The starting design is a 90-residue minibinder set against an acyl carrier protein from Streptomycetaceae.

Target sequence: MVRAQLAAHAELHPAADQLARTDDLYDHGLTSLASARIMLAVEGELGIEFPERLLGKALFSSIGRLTDACAELVDARSGSVTRGVAS

Starting design: NNHPFHLSEASVRKGKRRLRKKLSDPKDVEKAIKALEKVAEKIKGVEDPKVEEEAEKIVEKELKKDKDGKLTPIVLVVILQLIAEERANQ

Co-folded model of the target and the binder:
Amino acid sequence: MVRAQLAAHAELHPAADQLARTDDLYDHGLTSLASARIMLAVEGELGIEFPERLLGKALFSSIGRLTDACAELVDARSGSVTRGVAS
Amino acid sequence: NNHPFHLSEASVRKGKRRLRKKLSDPKDVEKAIKALEKVAEKIKGVEDPKVEEEAEKIVEKELKKDKDGKLTPIVLVVILQLIAEERANQ
């Protein structure tokens, strides 16, 4: 999901599906605008909000960090809220 | 089409409210709101396809001294939401 959002909203060099989990996204063409578009799309798709503590230059420093942050937020959400039964 | 764009006063108030919810430090809130207000002022009359890129330039300039780099993405997310909502009302 993260690599798809990167491909949709950023012009990375090389493309997101060819970047390693640890590659710095800003070194490969990520812009501030693209990062904001990706955050907005991810928040909408997953039904989450990125908290202030996760936001900063490090969040987009790698695909791994972004993926791990999303997983943490999804896990925290489901620990206190029942998932919708219709999907 | 390249029609002029602007954020309404209602949209700006909505953005300020969202920024206050996202940020805990009053100094960060003040900086973020100042950046939003600057964007609203500077994008008046900017052609619609270019408005998001212009907003990026303004926010980066206003917040370049932000230590953690966290305010730029937070402010831009709010601005993108407002722009999308303003476009939907047109």

Every structure and outcome here reflects a computed view of the interface, not a laboratory measurement.

The binder's fourth helix lays Ile74, Leu76, Val77, Leu80 and Gln81 across a largely nonpolar target surface that includes Leu33, Ala36, Met39, Leu40 and Leu55. From the third helix, binder Glu52 forms a salt bridge with target Arg37, while Glu56 and Glu60 make hydrogen bonds around target Ser32. The target has its own Glu52, which meets binder Ser24 and Lys70. Each trial modifies the best design so far and is compared with it.

## Trial 1

What does Ser24Tyr do in a binder loop?

Result: The substitution is predicted to be harmless, and is not kept. The backbone hydrogen bond to target Glu52 survives, and ring packing replaces serine's side-chain hydrogen bond, perhaps compensating for it. Elsewhere, binder Glu52 loses its salt bridge to target Arg37.

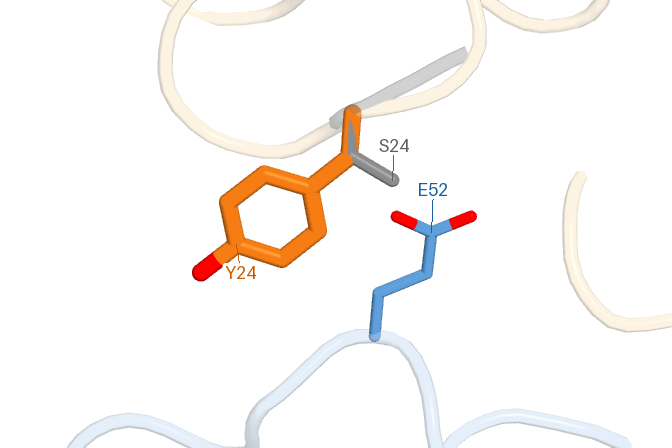
Ser24Tyr, with the old side chain in gray, the new one in orange and target Glu52 in blue. Only one of the repeated predictions is pictured each time, with dashes for its possible hydrogen bonds; the text follows the consensus of the predictions, so the two can differ.

## Trial 2

How does Glu52Asp fare in the binder's third helix?

Result: It ranks about the same and is not adopted. The shorter acid still touches target Leu33 and pairs with Arg37, suggesting that either length can place the charge.

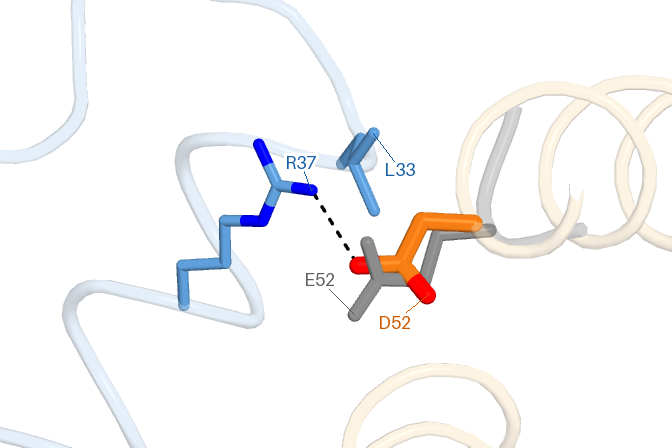
Binder Glu52Asp beside target Leu33 and Arg37.

## Trial 3

What follows from Pro73Leu in the binder's fourth helix?

Result: The design is predicted to bind far better, and Leu73 is carried forward. Proline only grazes target Ala36 and Met39, whereas leucine nestles among Ser35, Ala36, Met39, Leu55, Gly56 and Phe60. It probably fills a mostly hydrophobic pocket, shielding that surface from water. Binder Val77 also gains target Leu40, while binder Leu23 leaves target Glu52.

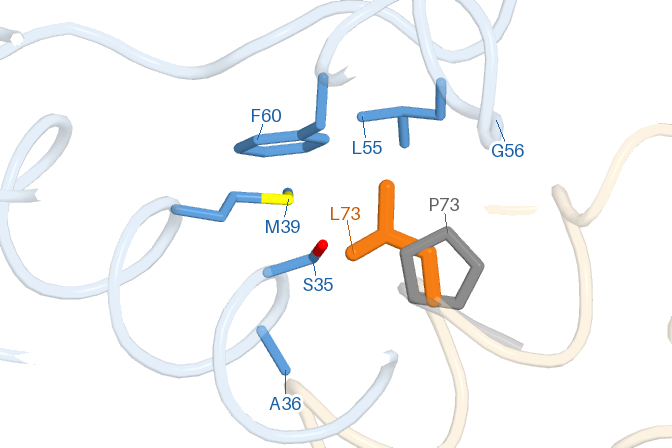
Pro73Leu among target Ser35, Ala36, Met39, Leu55, Gly56 and Phe60.

## Trial 4

What does Leu76Ile change, one turn along the same helix?

Result: It is predicted to be tolerated, and Leu76 stays. Isoleucine keeps the contact with target Ser32 and adds Leu33 and Ala36, so extra contacts alone need not improve a design.

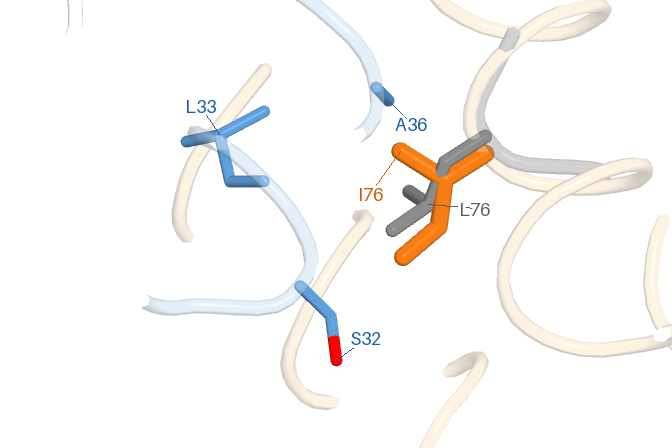
Leu76Ile beside target Ser32, Leu33 and Ala36.

## Trial 5

How does the binder respond to Val77Leu in its fourth helix?

Result: It ranks lower, so Val77 remains. Leucine touches target Met39 and Leu40 but gives up Ala36. Binder Leu73 also loses target Ala36 and Leu55, and binder Leu80 loses Leu40, as though the added bulk disturbs its neighbors.

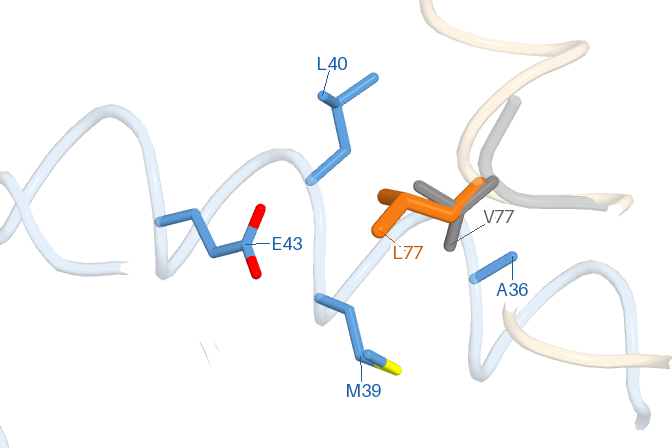
Val77Leu with target Ala36, Met39, Leu40 and Glu43.

## Trial 6

What is the effect of Glu47Leu in a binder loop?

Result: It is predicted to be helpful and joins the best design so far. Neither side chain has a lasting contact with the target. Binder Lys70 gains packing against target Glu52, but the contacts do not clearly explain the improvement.

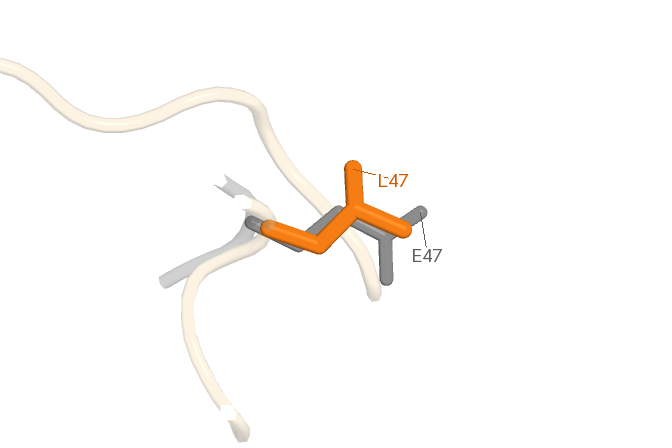
Glu47Leu, with no target residue near enough to draw.

## Trial 7

What happens when the binder takes Glu52Gln and Glu56Tyr in its third helix and Leu73Phe in its fourth?

Result: The set is predicted to be very damaging and is dropped. Gln52 reduces the salt bridge with target Arg37 to a hydrogen bond. Tyr56 loses the hydrogen bonds to the backbone of target Ser32 and Leu33, and Phe73 loses target Leu55 and Gly56. Binder Glu60 and Leu80 also shed contacts. No single substitution can be blamed.

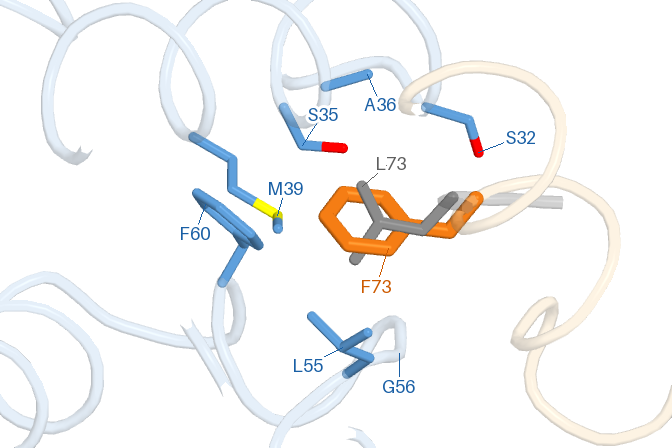
Leu73Phe amid target residues including Ala36, Met39, Leu55, Gly56 and Phe60.

## Trial 8

How does Thr72Ile fare in the binder's fourth helix?

Result: The ranking is essentially unchanged, and Thr72 stays. Both side chains merely brush target Ser32, so a more hydrophobic one probably has little to bury.

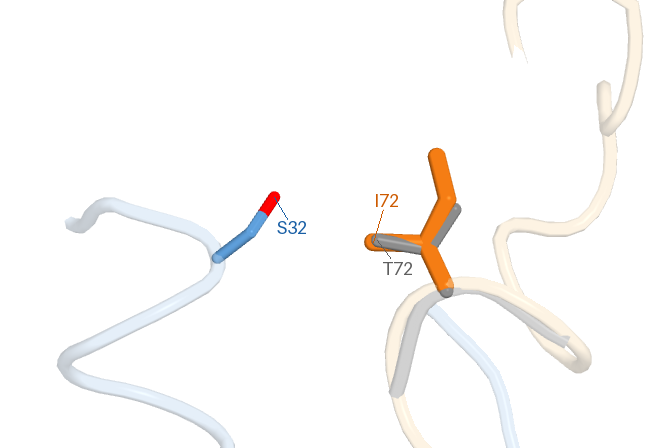
Thr72Ile near target Ser32.

## Trial 9

What does the binder substitution Leu73Tyr do on its own?

Result: The design is predicted to bind far worse and is set aside. Tyrosine gains a hydrogen bond to target Tyr26 and contact with Lys57, but loses Ala36 and Leu55. The long, polar-tipped ring seems to fit the pocket less well than leucine.

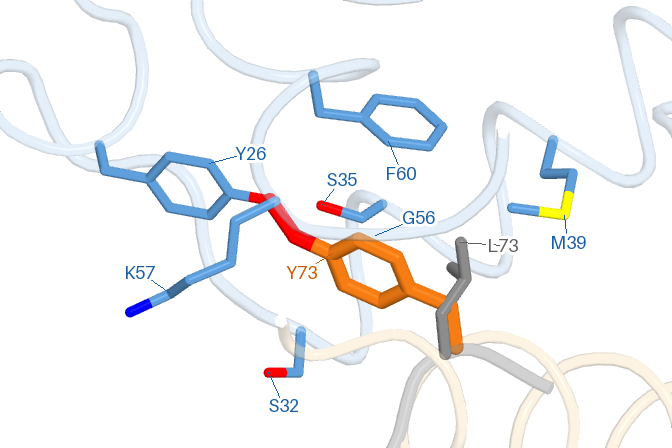
Leu73Tyr with target residues including Tyr26, Ser35, Met39, Lys57 and Phe60.

## Trial 10

What comes of Glu52Tyr in the binder's third helix?

Result: It is predicted to be harmful and is not kept. Tyrosine still rests on target Leu33 but cannot form the salt bridge with Arg37. Since aspartate is tolerated, negative charge is probably what counts here.

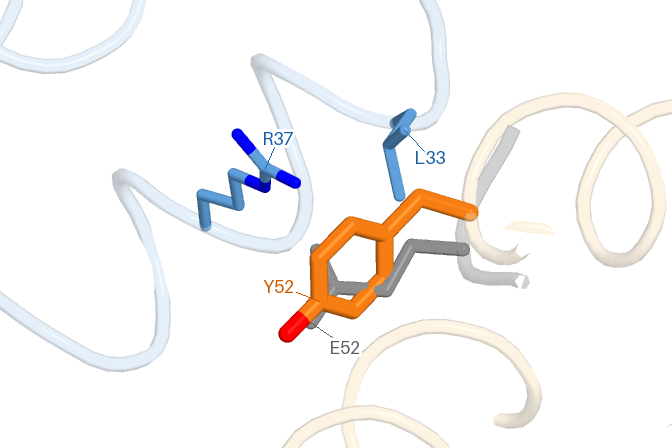
Binder Glu52Tyr beside target Leu33 and Arg37.

## Trial 11

How do Glu30Lys, Lys50Asp and Leu73Asn, in the binder's second, third and fourth helices, act together?

Result: The design ranks far lower and is discarded. Positions 30 and 50 have no stable target contact before or after. Asn73 hydrogen-bonds to the backbone of target Leu55, but retains only Met39 of leucine's packing partners. A small polar group in the pocket is the likely cause, though it is not tested alone.

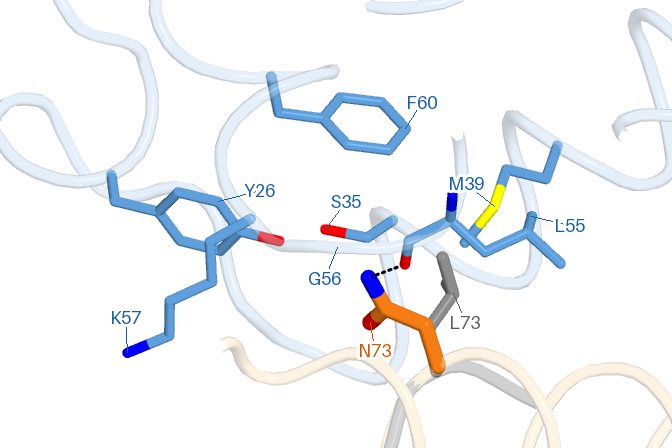
Leu73Asn with target residues including Met39, Leu55, Gly56 and Phe60.

## Trial 12

What do Glu30Lys and Ile33Glu in the binder's second helix do alongside Pro49Lys in its third?

Result: The combination is predicted to be advantageous, and all three are carried forward. None of these positions steadily touches the target before or after, and binder Lys70 loses its packing on target Glu52. The contacts do not explain the gain, and the credit belongs to the set.

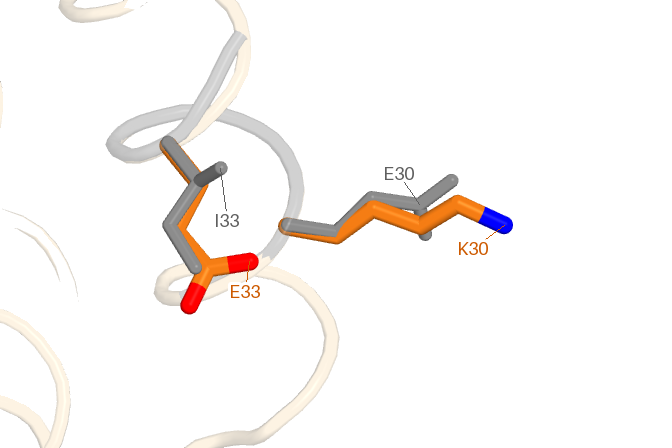
Glu30Lys and Ile33Glu, with no target residue close enough to show.

## Trial 13

What is the outcome of Val77Ile in the binder's fourth helix?

Result: The design is predicted to bind worse, so valine stays. Isoleucine keeps target Ala36, Met39 and Leu40, but binder Leu73 loses Gly56 and Phe60. New packing by binder Leu23 and Lys70 on target Glu52 does not make up the difference. As with Val77Leu, a larger residue appears to unseat Leu73.

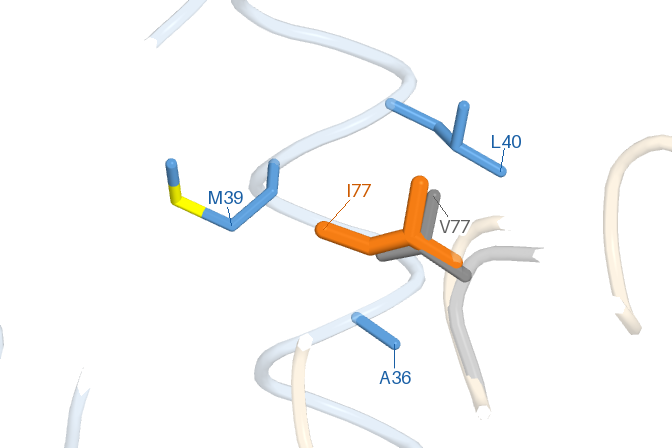
Val77Ile against target Ala36, Met39 and Leu40.

## Trial 14

How does the binder fare with Leu73Met?

Result: It ranks lower, and leucine is retained. Methionine reaches target Met39, Gly56 and Phe60 but misses Ser35, Ala36 and Leu55. Both residues are hydrophobic, which suggests that leucine's branched shape also matters.

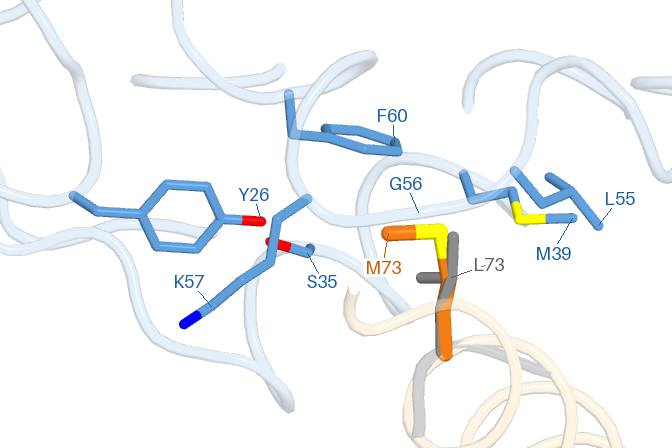
Leu73Met with target residues including Ser35, Met39, Leu55, Gly56 and Phe60.

## Trial 15

What follows from combining Glu52Gln, Leu73His and Gln81Phe on the binder's contact face?

Result: The set is predicted to be very harmful and is not adopted. Gln52 leaves target Leu33 and trades the Arg37 salt bridge for a hydrogen bond. His73 hydrogen-bonds to target Tyr26 and Ser35 but loses Ala36, Met39, Leu55 and Gly56. Phe81 only skims target Leu40, where glutamine packs. Each loss may contribute, and their shares cannot be separated.

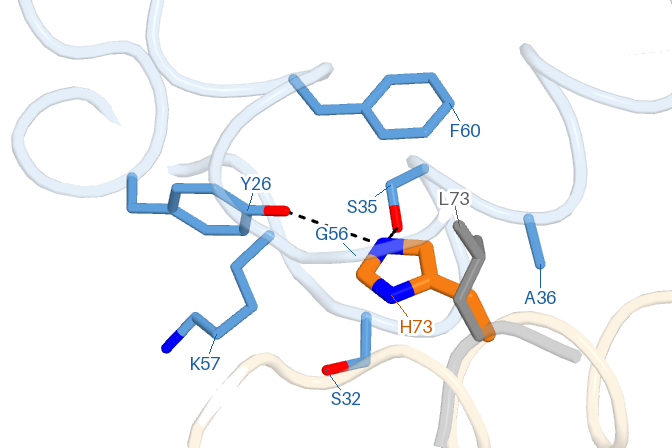
Leu73His with target residues including Tyr26, Ser35, Lys57 and Phe60.

## Trial 16

What does Gly69Ala do in the loop before the binder's fourth helix?

Result: It is predicted to be damaging, so Gly69 stays. Glycine lightly touches target Gly56 and Lys57. Alanine presses against Lys57, while binder Leu73 loses Gly56. The added methyl may crowd this spot or restrict the loop's shape.

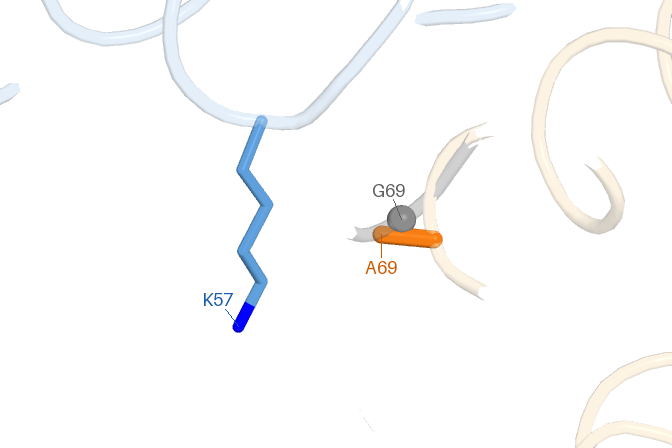
Gly69Ala beside target Lys57.

## Trial 17

What happens with Ser24Ala in a binder loop plus Lys70Arg and Leu80Ala in the fourth helix?

Result: The design is predicted to bind much worse and is dropped. Ala24 keeps only the backbone hydrogen bond to target Glu52. Arg70 preserves the salt bridge to that residue, packs against it and still touches Leu55. Ala80 loses target Leu33, Ala36 and Arg37 and hardly reaches Leu40. That lost packing is a plausible cause, but it is not isolated.

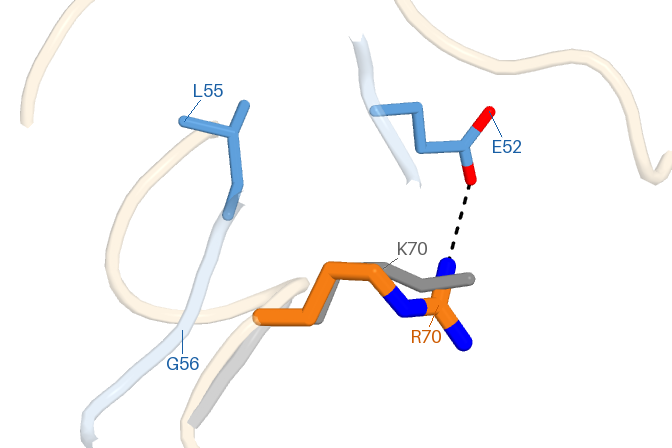
Lys70Arg with target Glu52, Leu55 and Gly56.

## The best design and what the target wants

The best design overall comes from trial 12 and carries Glu30Lys, Ile33Glu, Glu47Leu, Pro49Lys and Pro73Leu. It ranks far higher than the start, and its interface is predicted with confidence.

Final sequence: NNHPFHLSEASVRKGKRRLRKKLSDPKDVKKAEKALEKVAEKIKGVLDKKVEEEAEKIVEKELKKDKDGKLTLIVLVVILQLIAEERANQ

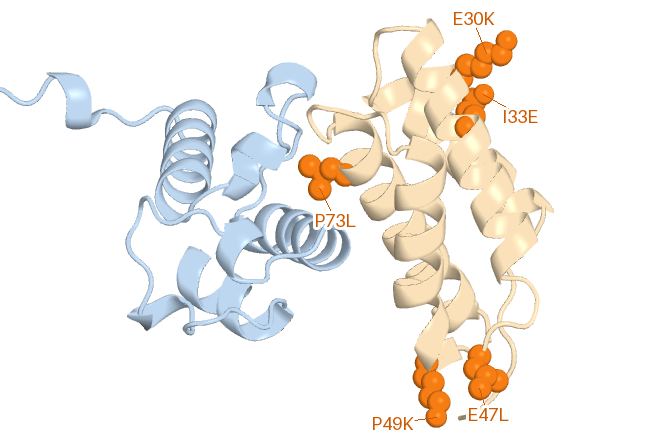
The final complex, with the target in pale blue, the binder in pale orange and side chains that differ from the start as orange spheres.

The predictions favor a closely fitted hydrophobic helix, above all leucine at binder position 73, in the target pocket lined by Ala36, Met39, Leu55 and Phe60. Nearby they prefer small binder residues, valine at 77 and glycine at 69, apparently because these let Leu73 settle. Binder Leu80 extends the packing over target Leu33 and Leu40, though its contribution is never tested alone.

Around this core, the predictions favor an acid at binder position 52, facing target Arg37. The best design also keeps binder Glu56 and Glu60 bonded around target Ser32, the Asp68 backbone bonded to target Lys57, and Lys70 paired with target Glu52. Binder positions 24, 72 and 76 tolerate the single substitutions tried, and changes away from the interface can help for reasons the contacts do not reveal.

The predictions argue against aromatic or polar residues or methionine at binder position 73, extra bulk at 69 or 77, and removing the charge at 52. More tentatively, they discourage replacing Glu56 or shortening Leu80.